Editing a minibinder against Papaver carbonic anhydrase

The target is a carbonic anhydrase from Papaver.

Target sequence: MKSFQSEPTLVFTFLLIGVLVLNPRPTKSWLEVENQLEFDYIVGSAKGPANWGKLRDEWATCNNGTKQSPIDVVYNKMSNAPWLGNLKKLYIPASATLKNRGRDISLQWDVPGSGGYIQISGNTYTLDQVHWHSPSEHTVNGKRYDLELHMVHKNERLQKVAVVAVLYTISGCGSKDPFLKTLEGSISDISGPKKEVKVGRINPSAIDVCSSEYYRYVGSLTTPPCTEGVIWTIKKQVMSVSKEQVMLLRKAVADGARRNARPLQSLNNRGILYYCPRYQTASSPLVDDM

Starting binder: MTEAERYNSMTDEEAGKFSRERPLEMLEQVHIAEAAAEGISPAGSIAQSKKYQKELQKRLYKQDVAYAEMFMTPEEVAEFRKRYGQ

Nothing here was measured: every structure and outcome is a computed prediction.

1. Tyr67 to Asp. The modelled interaction gets much stronger. The starting binder has no reliable placement on the target, whereas Asp67, on the binder's fourth helix, forms salt bridges with the target's Arg250 and Arg259. Pairing with these arginines apparently outweighs any repulsion from the target's nearby Asp146. This becomes the parent sequence, the running best.

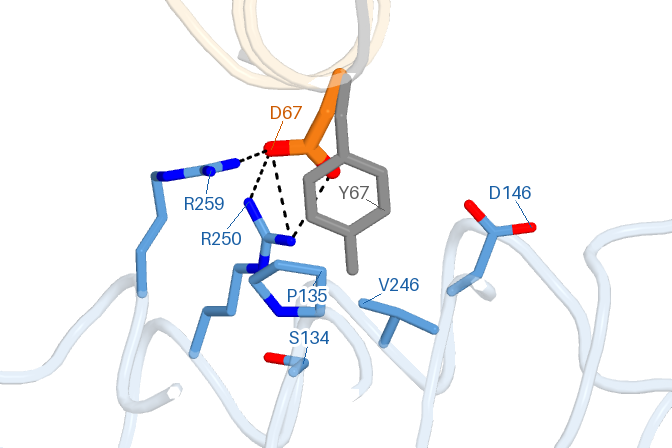
Tyr67 to Asp near target Asp146, Arg250 and Arg259, with the old side chain gray, the new one orange and target residues blue. The close-ups each come from a single predicted structure, whose polar contacts are dashed; some don't hold up in repeat predictions, and the text doesn't count them.

2. Arg20 to Asp, His31 to Asn and Asp67 to Glu. Computed binding goes down, so the parent stays. In the third helix, His31 had rested against the target's Met78 and Gly271 and hydrogen-bonded to its Ser79 and Ile272 backbone. Asn31 finds no lasting partner, and position 20 loses its faint contact with target Ser121. Glu67 keeps the arginine salt bridges, which makes position 31 a plausible but unproven cause.

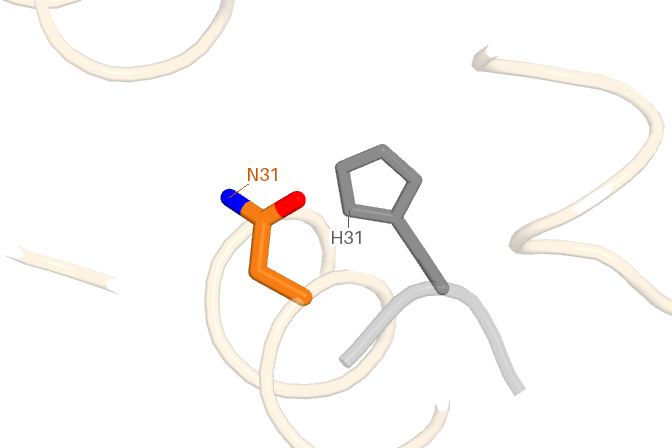
His31 to Asn, with no target residue near enough to draw.

3. Gly16 to Ala, Phe18 to Glu, Asp64 to Ala and Phe71 to Tyr. This candidate ranks far lower and cannot be placed with confidence. Gly16 had no stable contact, but Phe18 lay against the target's Trp83, Asp64 paired with its Arg144 and Arg259, and Phe71 sat among its Ile170, Lys243, Val246, Met247 and Arg250. Removing a ring, deleting a charge or adding a hydroxyl to a greasy patch could each be costly.

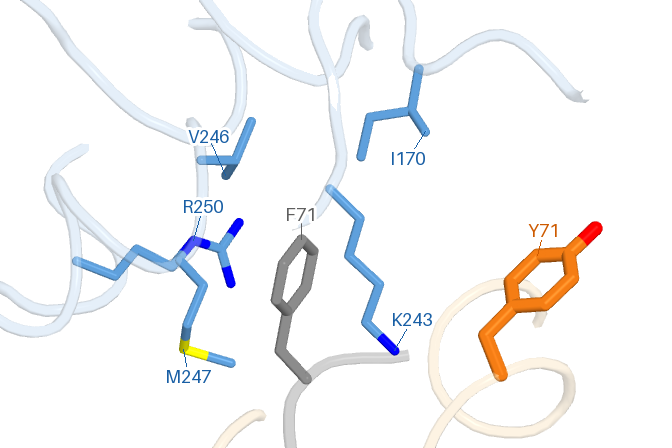
Phe71 to Tyr, overlaid on the parent's complex beside target Ile170, Val246 and Met247.

4. Gln63 to Ser and Phe71 to Leu. The pair is predicted to be very harmful, and again no dependable complex emerges. Gln63 had hydrogen-bonded to the target backbone at Gly142 and Arg144, a reach serine probably cannot match. Leucine also offers less surface than Phe71, though the two effects cannot be separated.

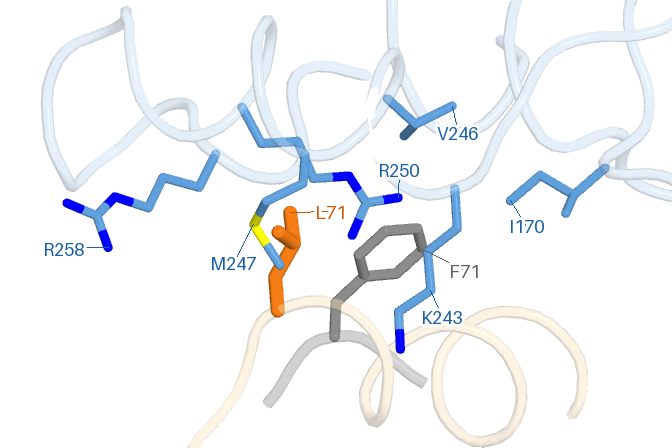
Phe71 to Leu, overlaid on the parent's complex near target Ile170, Val246 and Met247.

5. Leu24 to Ile, His31 to Phe and Leu60 to Phe. Computed binding drops sharply. Position 24 leaves the target's Ile231 and only grazes its Met78 to Asn80 stretch. Phe31 meets target Tyr75, Met78 and Tyr274 but cannot make histidine's hydrogen bonds. Phe60 keeps target Thr139 and Leu264 while exchanging Arg144 for Gly142. The added aromatic surface does not seem to repay what is disturbed.

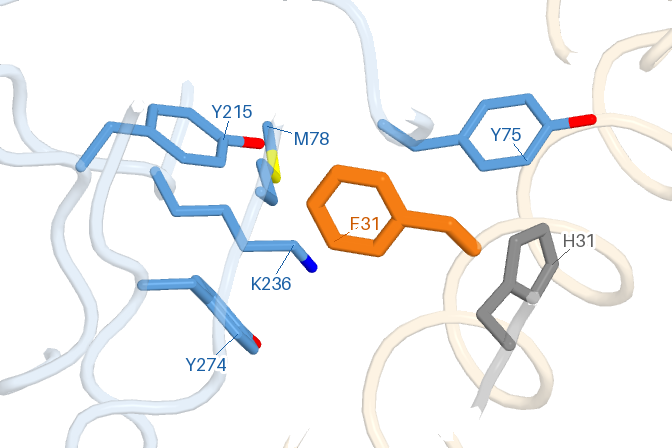
His31 to Phe, with target Tyr75, Met78 and Tyr274.

6. Tyr52 to Asn, Ala68 to Gln and Tyr84 to Arg. The candidate is predicted to bind far worse, with no trustworthy docking. Tyr52 had contacted the target's Asp72 and Val74, and Tyr84, in the last helix, its Val43. Each combined packing with a hydrogen bond, while Ala68 had no persistent partner, so the lost rings are the likelier explanation.

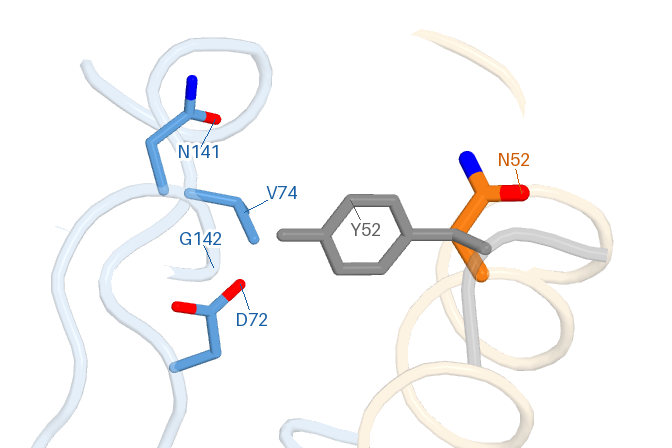
Tyr52 to Asn, with target Asp72 and Val74.

7. Phe18 to Leu and Met70 to Leu. These are predicted to be harmless, but bring no gain and are not kept. Leu70 preserves methionine's packing and backbone hydrogen bond with the target's Lys243. Loop residue 18 lets go of target Trp83 as the binder shifts, suggesting that this particular contact is dispensable.

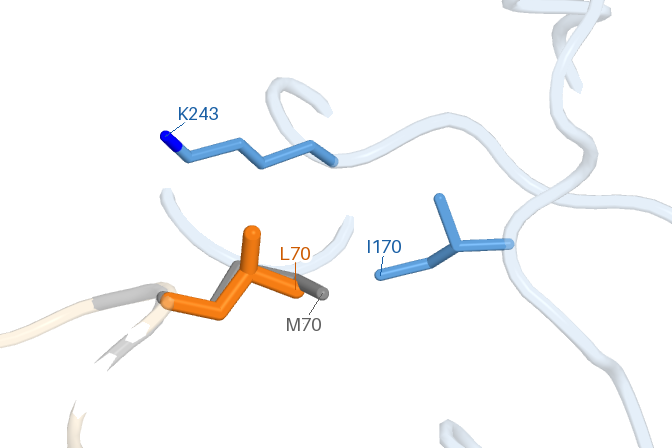
Met70 to Leu, with target Ile170 and Lys243.

8. Ala15 to Phe. Computed binding is essentially unchanged, and the parent stands. Alanine, in the second helix, had no regular contact, while the new ring reaches the target's Trp83. The binder moves, however, and its Glu3 and Ser19 lose Trp83 while its Glu25 loses target Lys160. The gain and losses may simply cancel.

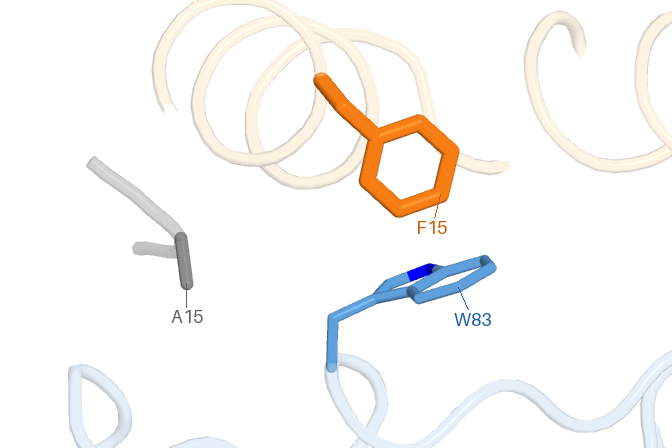
Ala15 to Phe, with target Trp83.

9. Asn8 to Leu, Ala15 to Phe, Glu34 to Lys and Arg59 to Ser. This set ranks higher and becomes the parent. Phe15 again meets the target's Trp83, but the other edits shed contacts: position 8 stops brushing target Pro82 and Tyr279, position 34 loses a hydrogen bond to target Ser79, and position 59 loses one to the target's Asn141 backbone. The binder resettles, bringing its Glu28 against target Gly271 and its His31 to the target's Met78 backbone. Since Phe15 alone was neutral, the gain seems to need at least one accompanying edit.

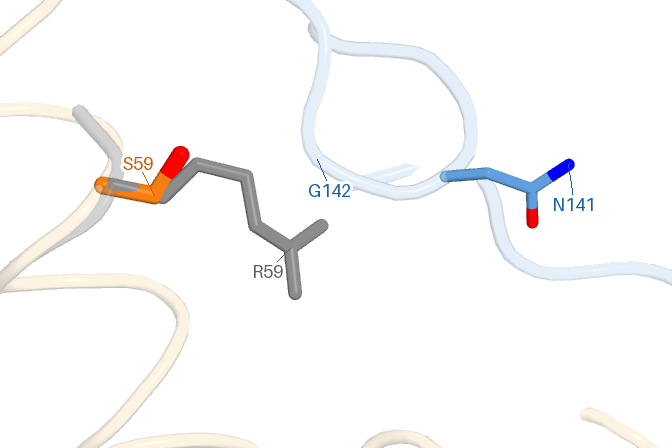
Arg59 to Ser, with target Asn141 and Gly142.

10. His31 to Asn, Leu56 to Ala and Gln57 to Arg. The modelled interaction gets stronger, and all three carry forward. Asn31 trades the target's Met78, Ser79 and Leu273 for backbone hydrogen bonds at its Asn269 and Arg270. Ala56 gives up leucine's contacts with target Asp72 and Gly142. Arg57, replacing an unengaged glutamine, lies along target Pro263 and Leu264 and bonds to the latter's backbone. The binder shifts too, setting its Leu24 against target Tyr217 and Leu273. Asn31 had no partner in candidate 2, so its role appears to depend on this placement.

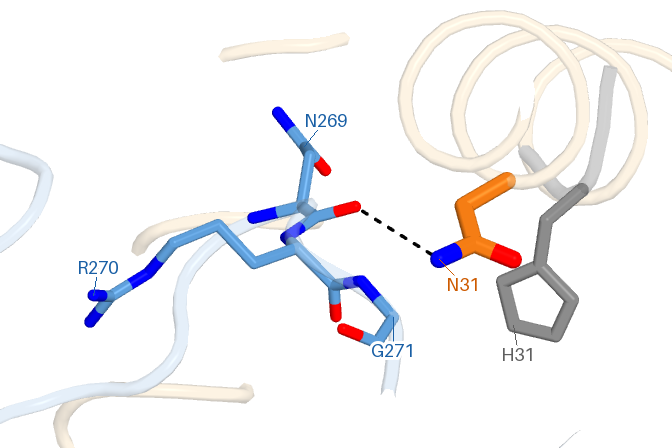
His31 to Asn, with target Asn269, Arg270 and Gly271.

11. Arg20 to Asp and Pro23 to Val. The result is predicted to bind better and takes over as parent. Arg20 only skimmed the target's Ser121, whereas Asp20 hydrogen-bonds to it and forms a salt bridge with target Arg216. Val23 keeps proline's contact with target Leu273, and the binder's Glu21 gains a salt bridge to target Lys160. The charge reversal is an appealing explanation, but it is not isolated, and Asp20 found no partner in candidate 2.

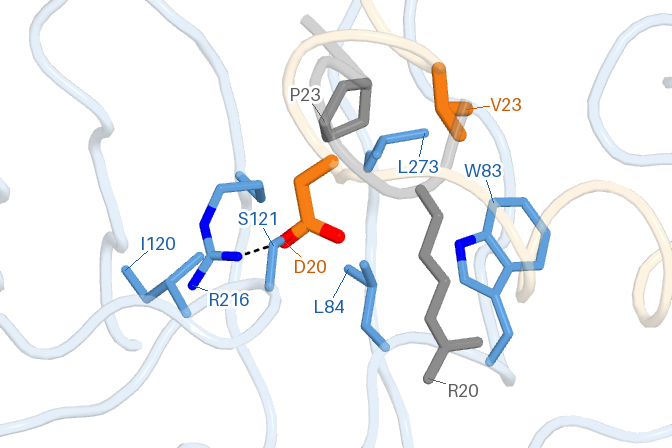
Arg20 to Asp and Pro23 to Val, with target Ser121, Arg216 and Leu273.

12. Tyr7 to Gln. Computed binding goes down, and the edit is dropped. Neither side chain has a consistent target contact, so the interface does not explain this. Tyrosine may help hold the binder's first helix in place.

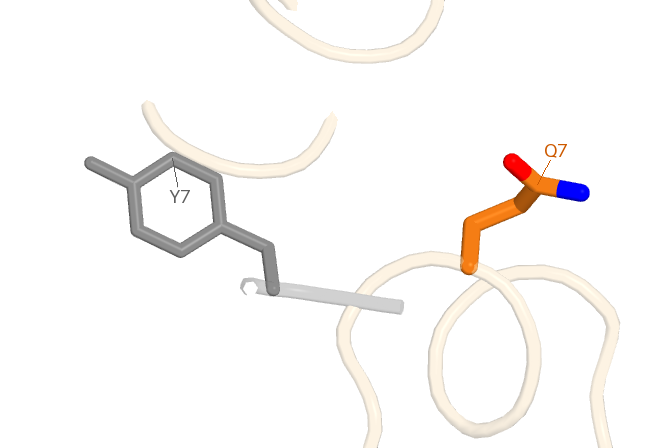
Tyr7 to Gln, with no target residue within drawing distance.

13. Leu60 to Asp. This single edit is predicted to be very harmful. Leucine had nestled against the target's Thr139, Arg144 and Leu264, and aspartate replaces all that with a salt bridge to Arg144. The binder's Ala43 and Gly44 also lose target Asn268. The site seems to need nonpolar packing more than a complementary charge.

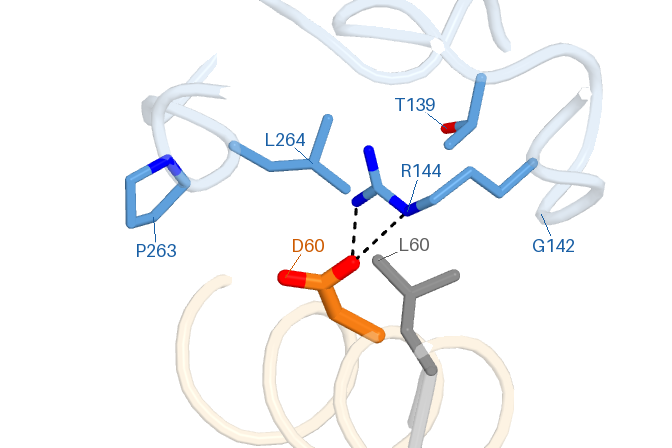
Leu60 to Asp, with target Thr139, Arg144 and Leu264.

14. Phe15 to Leu, Ala68 to His and Phe71 to Leu. The candidate ranks lower than the parent. Leu15 still touches the target's Trp83, and His68 makes fuller contact with its Arg259 than alanine did. Leu71, though, no longer reaches target Val246, and binder residues 43 and 44 lose target Asn268. An underfilled patch at 71 would fit both this result and candidate 4.

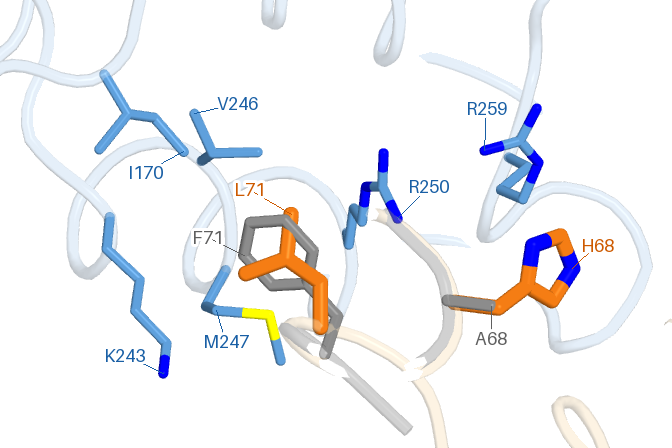
Phe71 to Leu and Ala68 to His, with target Val246, Met247 and Arg259.

15. Tyr7 to Phe, Gly44 to Glu, Asp64 to Tyr and Phe71 to His. The modelled interaction gets much weaker. Position 7 stays off the interface, while loop residue 44 loses its backbone hydrogen bond to the target's Asn268. Tyr64 leans on target Arg144 but forfeits the salt bridges to it and Arg259. The smaller, more polar His71 only grazes the patch phenylalanine covered. Any of these losses could contribute.

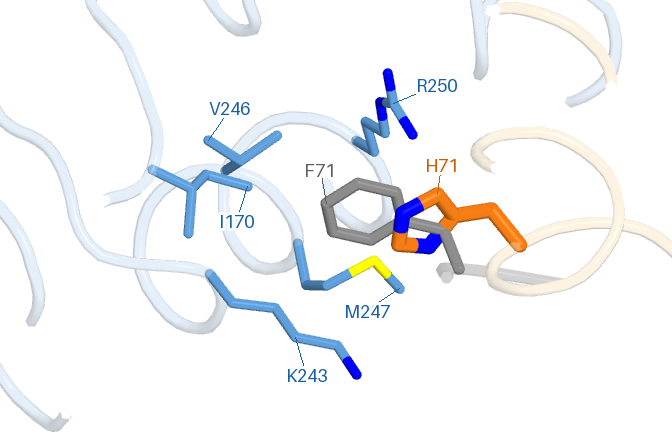
Phe71 to His, with target Ile170, Lys243, Val246, Met247 and Arg250.

The best design overall is candidate 11, which accumulates the edits of candidates 1, 9, 10 and 11. It is predicted to bind far better than the start, with a confidently modelled interface.

Final binder: MTEAERYLSMTDEEFGKFSDERVLEMLEQVNIAKAAAEGISPAGSIAQSKKYQKEARKSLYKQDVADAEMFMTPEEVAEFRKRYGQ

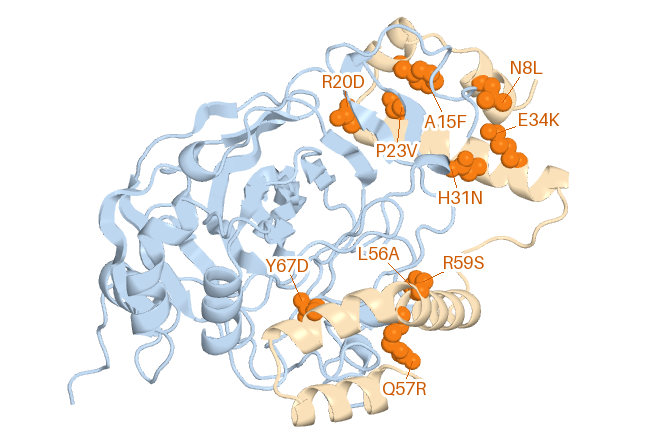
The final complex, with the target pale blue, the binder pale orange and side chains that differ from the start as orange spheres.

The predictions favor a binder anchored by its fourth helix. The clearest evidence is for an acid at 67, facing the target's Arg250 and Arg259, and leucine at 60, against its Thr139, Arg144 and Leu264. Grouped edits also support keeping Asp64 for the target's arginines, Gln63 for its backbone, Tyr52 for packing and Phe71 for the patch around its Ile170, Val246 and Met247.

Elsewhere, the favored design pairs binder Asp20 and Glu21 with target Arg216 and Lys160, covers target Leu273 with nonpolar residues at 23 and 24, and hydrogen-bonds to the target's 268–269 loop through Asn31 and Gly44. Binder Phe15 and Tyr84 extend the interface to target Trp83 and Val43.

The models argue against trading packing for charge at 60, putting glutamine at 7 and, less certainly, replacing Phe71 or removing the acid at 64. An added contact is not enough by itself if the binder gives up others to make it.